# Designing a minibinder for ferredoxin-thioredoxin reductase

The target is the catalytic chain of chloroplast ferredoxin-thioredoxin reductase, an enzyme that passes electrons from ferredoxin to thioredoxins. Its site is mostly helical, with adjoining loops, and mixes nonpolar and charged side chains.

Target sequence: MKALQASIAYSFPISSPAASPRRFSRVIRAQADPSDKSMEVMRKFSEQFCRKSDTYFCVDKSVTAVVIKGLADHRDTLGAPLCPCRHYDDKEAEAKQGFWNCPCVPMRERKECHCMLFLTPDNDFAGKEQTITLDEIREVTSNM

The starting binder has 71 residues and meets the site with two helices: QDYEEDAKLFNQMWEGLMEALDAIADVALKAKGDDEDEDDAEEEVEELEAMWDKKFDEFMDYMEKLRKRYR

Co-folded model of the target and the binder:
């Protein structure tokens, strides 16, 4: 009778680890990356914005990679690159208003990027690079 | 005040930048499937990127004007 083994396998692999946020995140990532084009678009925009605004990516490129992916996701889901690092009561309303669409009004006015994506050279977290590749973004975000 | 008009113009310029980037990606992706078109696609991408860079400079100039109005 296989019922005993099936019960053990059922309760062990399904109830705890499959429900964890980490496994759910990997499933979302493997879900055909419908944001690959948006990731390239937002990556390329971010590189050029750094060069034209005299800002730099974070010393920790995982911050840069996560933020670019978040912008790409919001571009796909909201139709606008709403800042991914803030909490919003209504993301669709904020995306239509545009205050927090990248580059957000604080970045436009004061070069204040709350996601730490575009950092002025005097910021302690500013790195020395203005480039990031799709491979780097994929490597960092594939383990999230 | 005229904040809503500034937001509309900003969004129009932003959409223009994104459309240019979409076009660059579309041309590059299409060419990867056909070797005979690769040289033509490369030239078209260079032209699109030059136009995109020019639009980007205009966008940056506009943001500098907005900074003066929001300070």

Nothing here has been made or tested: structures and outcomes alike are computed. Each mutant is built from, and compared with, the best design so far, called the reference. All changes are in the binder.

## The surface around target Phe45

What happens with F56V, in the binder's second helix?

Prediction: The change is predicted to be damaging, and the reference stays. Binder Phe56 lies against target Phe45, Gln48, Phe49 and Lys52, whereas the mutant cannot be placed reliably on the target. Valine is probably too short to cover this surface.

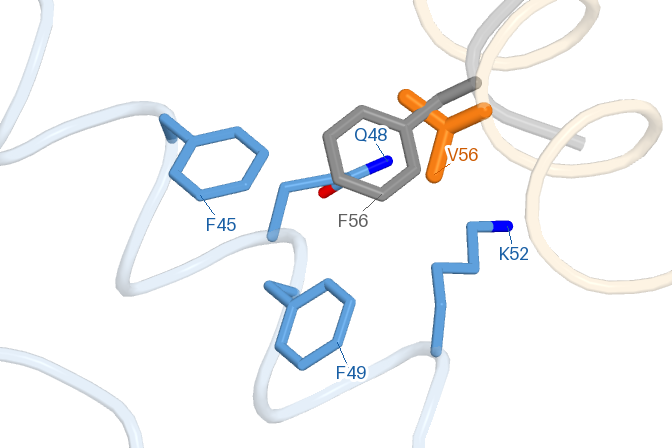
F56V beside target Phe45, Gln48, Phe49 and Lys52, with the old side chain gray, the new one orange and target residues blue. Throughout, dashed lines are the polar contacts of just the one model drawn; the text follows the consensus of the predictions, so the two can differ.

How does L17Y, in the first helix, fare?

Prediction: It is predicted to impair binding and is dropped. Binder Leu17 has no consistent target contact, yet tyrosine leaves the binder without a dependable modelled position. The contacts offer no explanation.

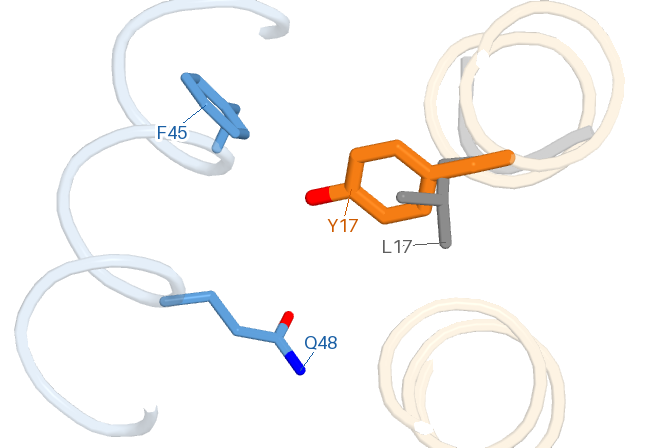
L17Y with target Phe45 and Gln48.

What do L21W and R67S do together?

Prediction: The pair is predicted to be tolerated, without displacing the reference. The binder shifts, and its Trp21 keeps target Val41 and Lys44 but trades Phe45 for Glu40. Binder Ser67 still meets target Glu109 but gives up Arg108, including a backbone hydrogen bond. Elsewhere, salt bridges to target Lys44 and Lys52 break while binder Leu17 reaches target Phe45, so gains may offset losses.

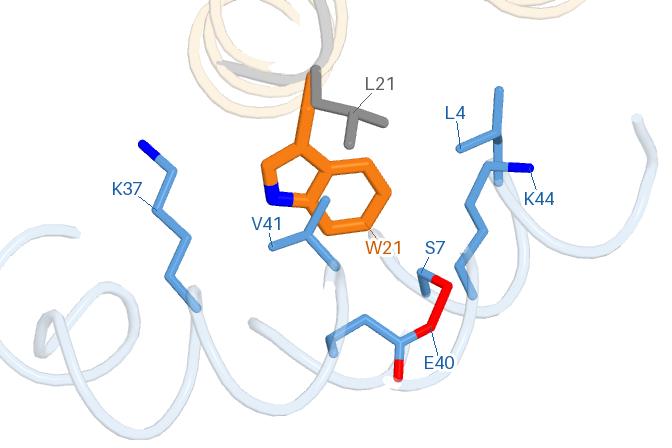
L21W near target Lys37, Glu40, Val41 and Lys44, with the old binder laid onto the new pose.

What about W14F, in the first helix?

Prediction: This change is predicted to improve binding, and the mutant becomes the reference. Binder Phe14 touches target Phe45, Pro81 and Pro103, just as tryptophan does. The contacts therefore leave the gain unexplained, though a smaller, wholly nonpolar ring may fit more comfortably.

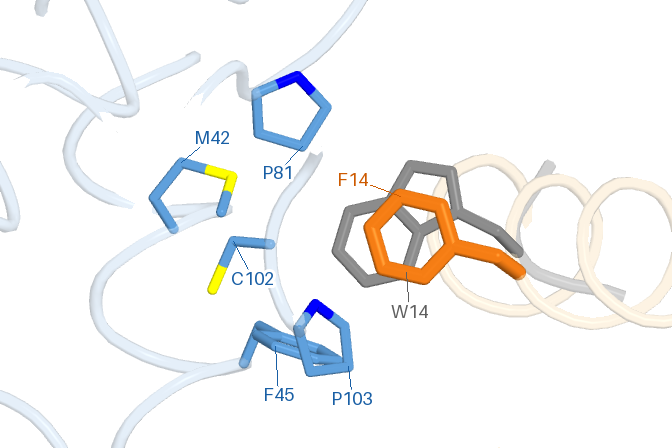
W14F among target Met42, Phe45, Pro81, Cys102 and Pro103.

## The flanks of the site

How does the binder respond to A25V with R71Q?

Prediction: The pair is predicted to be advantageous, and both changes are kept. Binder Ala25 only grazes target Lys37, while valine rests against Lys37, Glu40 and Val41. At the binder's tip, Gln71 brushes target Glu109, where arginine has no lasting contact. Binder Trp52 also reaches target Phe45. Valine plausibly fills a gap, but neither change is tried alone.

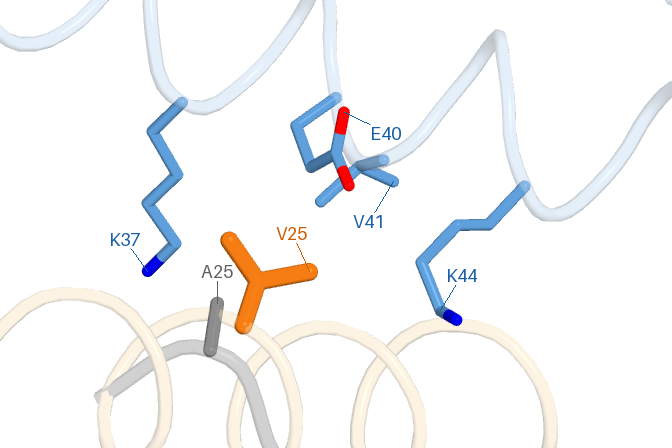
A25V facing target Lys37, Glu40, Val41 and Lys44.

What follows from A7M, early in the first helix?

Prediction: Binding is predicted to improve, making this mutant the reference. Binder Ala7 has no regular partner, but methionine reaches target Gly98 and Val105. Its long, flexible side chain may bury more nonpolar surface, outweighing a lost contact between binder Phe59 and target Phe49.

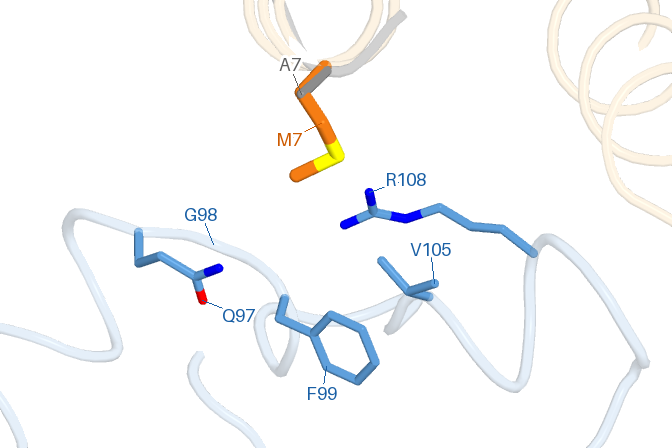
A7M near target Gln97, Gly98, Phe99, Val105 and Arg108.

What is the effect of F10A plus D22E?

Prediction: Together they are predicted to be damaging, so neither is kept. Binder Phe10 leans on target Pro103 and Arg108; alanine merely skims Arg108. Binder Glu22 preserves aspartate's contact with target Lys37 and salt bridge to Arg75. New hydrogen bonds to target Arg108 and Glu109 appear elsewhere. Removing the ring is the likelier cause, although the changes are not separated.

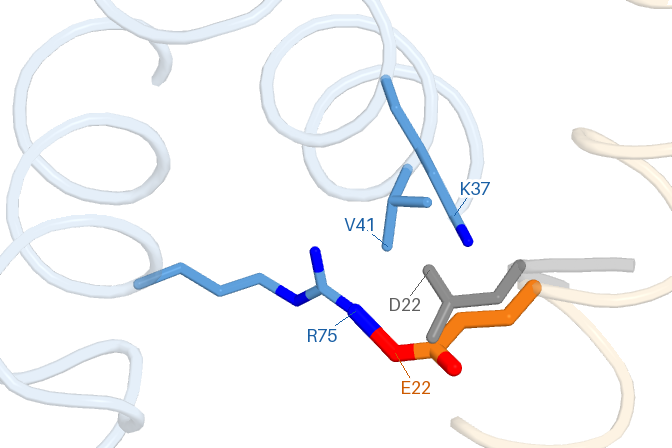
D22E with target Lys37, Val41 and Arg75.

And F10W combined with R67Q?

Prediction: This mutant is predicted to be tolerated, and the reference stands. Binder Trp10 covers target Pro103 and Arg108 as phenylalanine does. Binder Gln67 hydrogen-bonds to the backbone of target Arg108 and meets Glu109 and Lys111. It also removes arginine's positive charge from beside Lys111, which could ease repulsion, but no net benefit emerges.

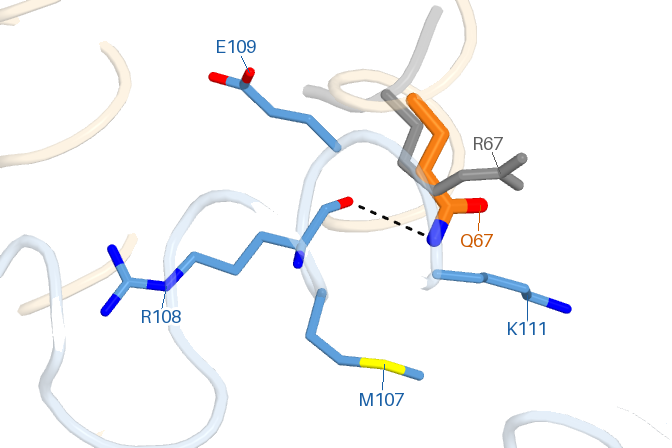
R67Q alongside target Met107, Arg108, Glu109 and Lys111.

## The face formed by target Phe45 and Phe49

How does F56L compare with the reference?

Prediction: It is predicted to impair binding severely and is discarded. Binder Leu56 retains target Gln48 and Lys52 but loses both Phe45 and Phe49. Binder Leu17 also parts from target Phe45, and binder Asp53 loses its hydrogen bond to target Gln48. As with valine, being nonpolar seems insufficient without the ring's reach and flat shape.

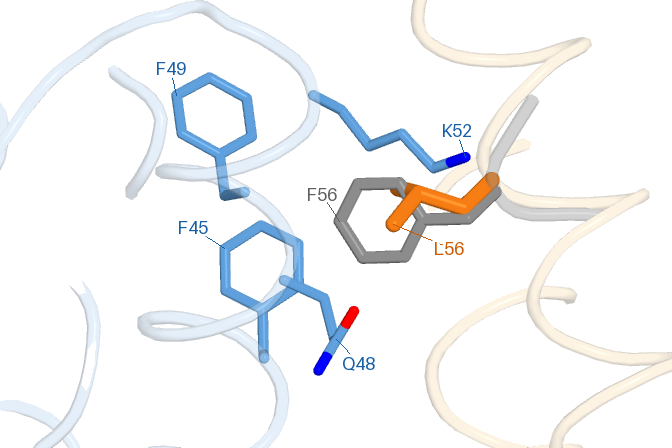
F56L opposite target Phe45, Gln48, Phe49 and Lys52.

What does F10W do when paired with F56Y?

Prediction: The combination is predicted to be very damaging, leaving the reference in place. Both new rings keep their predecessors' partners, and binder Tyr56 adds a hydrogen bond to the backbone of target Phe49. Binder Phe14, however, loses target Pro103. Because F10W is tolerated alongside R67Q, suspicion falls on tyrosine, whose hydroxyl may be costly to bury. The contacts alone do not account for so large a drop.

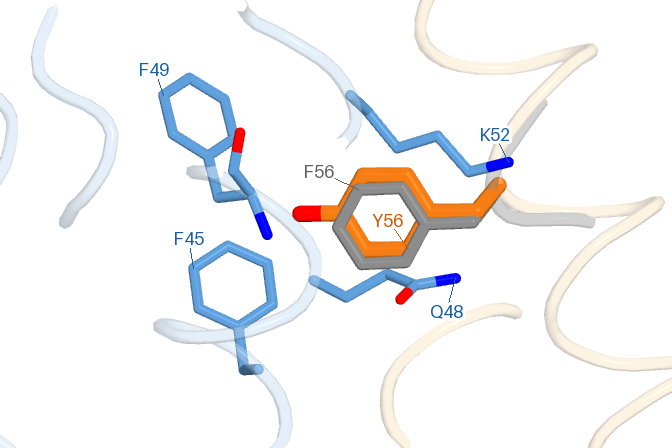
F56Y against target Phe45, Gln48, Phe49 and Lys52.

## The charged rim and the helices along it

What comes of N11E with L29F?

Prediction: These changes are predicted to be advantageous, and both enter the reference. Binder Leu29 meets only target Lys37, whereas phenylalanine spreads across Asp36, Lys37 and Glu40. Binder Glu11 lightly touches target Gln97 and Gly98, where asparagine has no stable contact, and binder Tyr3 gains a hydrogen bond to target Glu109. The ring may help by covering the carbon portions of charged side chains, though its share is not isolated.

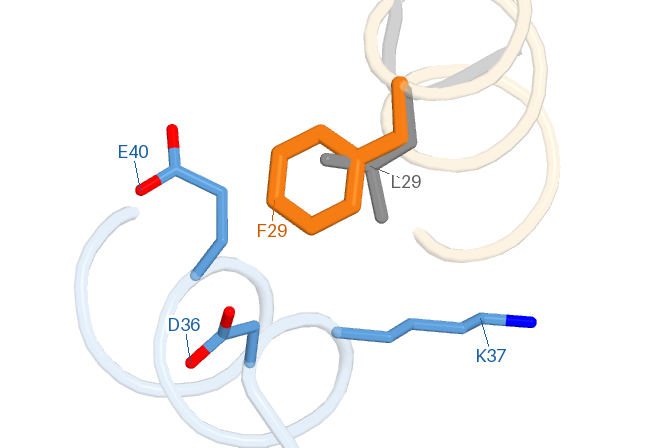
L29F by target Asp36, Lys37 and Glu40, with the old binder superimposed on the new pose.

What does D57N do in the second helix?

Prediction: It is predicted to be tolerated but is not adopted. The salt bridge from binder Asp57 to target Lys52 becomes a hydrogen bond, and binder Tyr3 loses its bond to target Glu109. A neutral partner may suffice because binder Asp53 also pairs with that lysine.

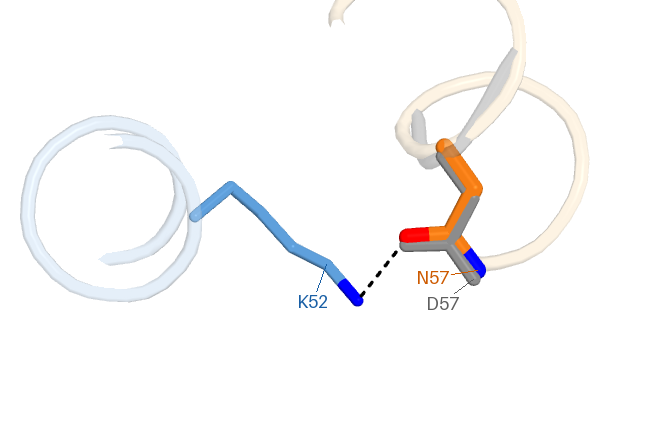
D57N next to target Lys52.

How does M63Y turn out?

Prediction: Predicted binding is about the same, so methionine stays. Binder Tyr63 keeps target Phe49 and Arg108, adds Met107 and Lys111, and hydrogen-bonds to the Met107 backbone. Binder Glu11 gains a salt bridge to target Arg108, but binder Phe59 swaps target Pro103 for Phe49, and binder Arg67 leaves target Glu109. These exchanges may cancel out.

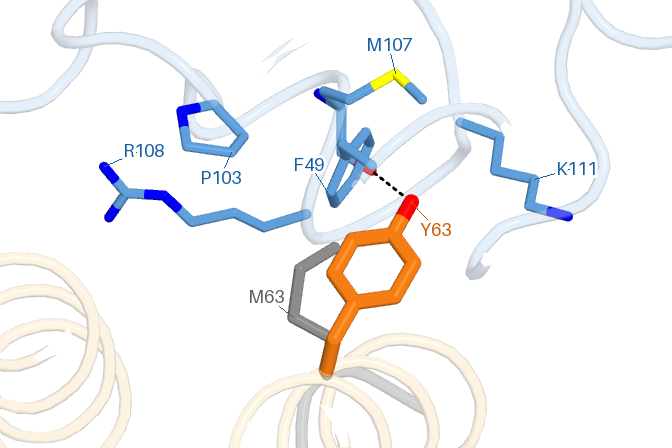
M63Y among target Phe49, Pro103, Met107, Arg108 and Lys111.

What does R67Q do on its own?

Prediction: The change is predicted to be neutral, and the reference holds. Binder Gln67 touches target Glu109, as arginine does, and adds Lys111. With serine and glutamine also tolerated in earlier pairs, a positive charge appears unnecessary here.

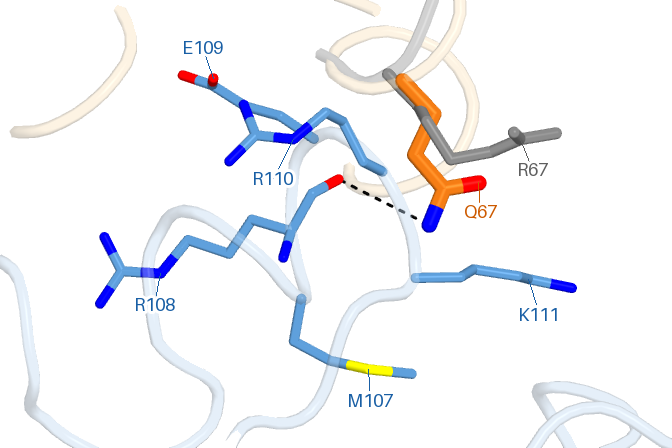
R67Q near target Met107, Arg108, Glu109, Arg110 and Lys111.

What happens with D26Y, in the first helix?

Prediction: It is predicted to be tolerated, with no gain to carry forward. Binder Asp26 forms a salt bridge with target Lys37, which tyrosine only brushes, and binder Asp22 loses touch with that lysine too. Salt bridges exposed to water often contribute little, which may apply here.

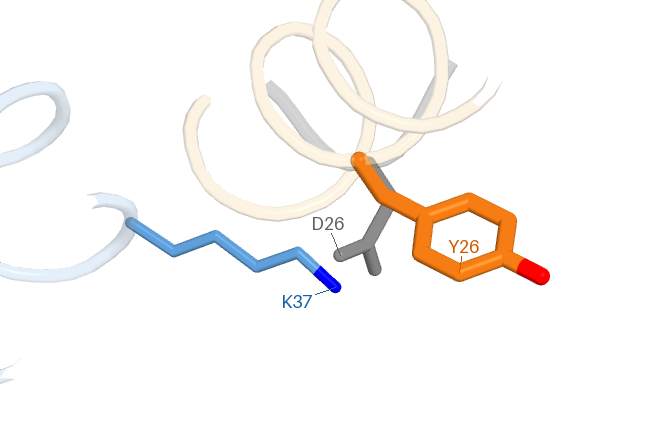
D26Y beside target Lys37.

How about E19L, on the same helix?

Prediction: No real effect on binding is predicted, and glutamate remains. Neither side chain at binder position 19 engages the target consistently, so the added nonpolar surface probably has nothing to cover.

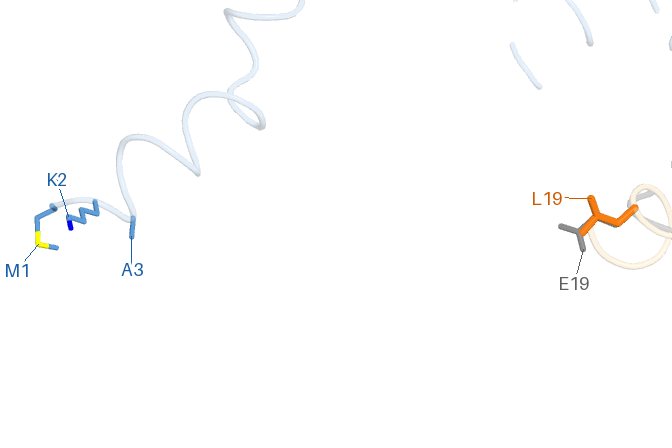
E19L with target Met1, Lys2 and Ala3.

What do I24L and E64R do jointly?

Prediction: The pair is predicted to leave binding much as it is, and is set aside. Binder Leu24, like isoleucine, just grazes target Lys44. Binder Arg64 hydrogen-bonds to the backbone of target Lys52, where glutamate has no steady partner, while binder Val25 loses target Lys37. These small adjustments apparently add up to little.

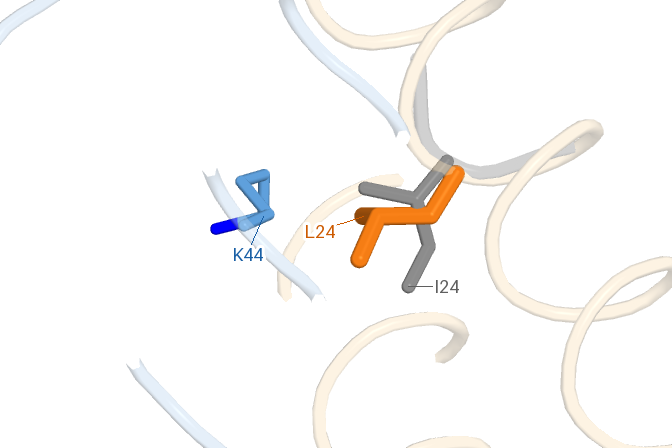
I24L close to target Lys44.

What is the effect of K8R, early in the first helix?

Prediction: This change is predicted to be tolerated, and the reference is unchanged. Both residues are positive, and neither holds a target contact. The hydrogen bond from binder Tyr3 to target Glu109 disappears without evident cost, as it does with D57N.

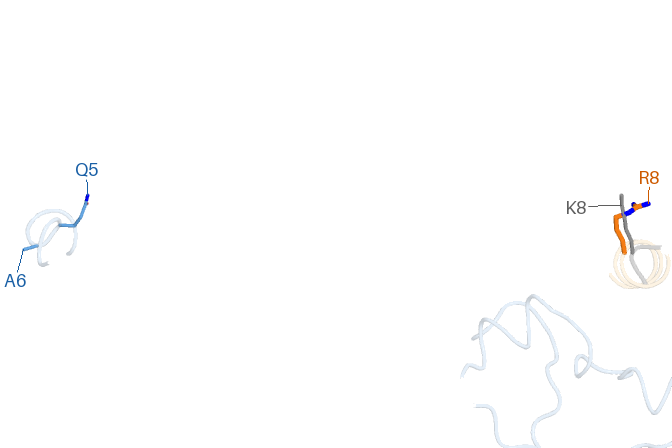
K8R with target Gln5 and Ala6.

## The whole interface

The best design carries A7M, N11E, W14F, A25V, L29F and R71Q. It is predicted to bind far better than the starting binder, with a confidently modelled interface.

Final sequence: QDYEEDMKLFEQMFEGLMEALDAIVDVAFKAKGDDEDEDDAEEEVEELEAMWDKKFDEFMDYMEKLRKRYQ

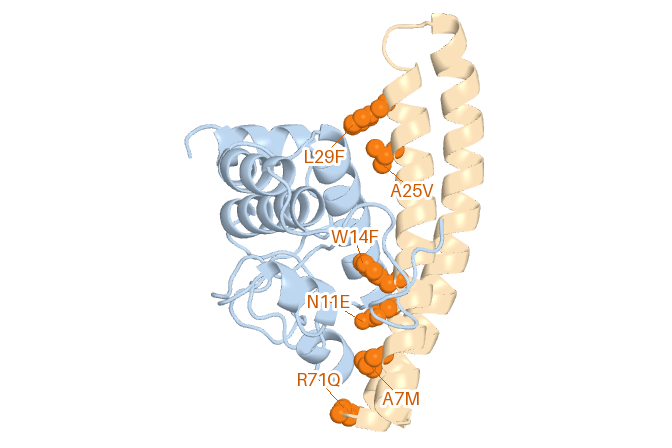
The final complex, with the target pale blue, the binder pale orange and side chains that differ from the start as orange spheres.

The predictions favor a nonpolar center over target Phe45, Phe49 and Pro103. Binder position 56 wants phenylalanine, and position 14 prefers phenylalanine to tryptophan. Position 10 appears to need a ring, with either of those two serving. Binder Leu17, Met18, Leu21, Trp52, Phe59, Met60 and Met63 complete this layer.

Larger nonpolar side chains also seem welcome on the flanks. Binder Val25 and Phe29 cover the target helix around Lys37 and Glu40, though each arrives with another change. Met7 is favored on its own, even if its contacts are not among the final model's steady ones.

Acidic binder residues pair with target Lys37, Lys44, Lys52 and Arg75, but the charges at binder positions 26, 57 and 67 each look dispensable, and extra hydrogen bonds do not reliably help. The predictions argue against tyrosine at binder position 17 and valine or leucine at 56, and, less directly, against alanine at 10 and tyrosine at 56.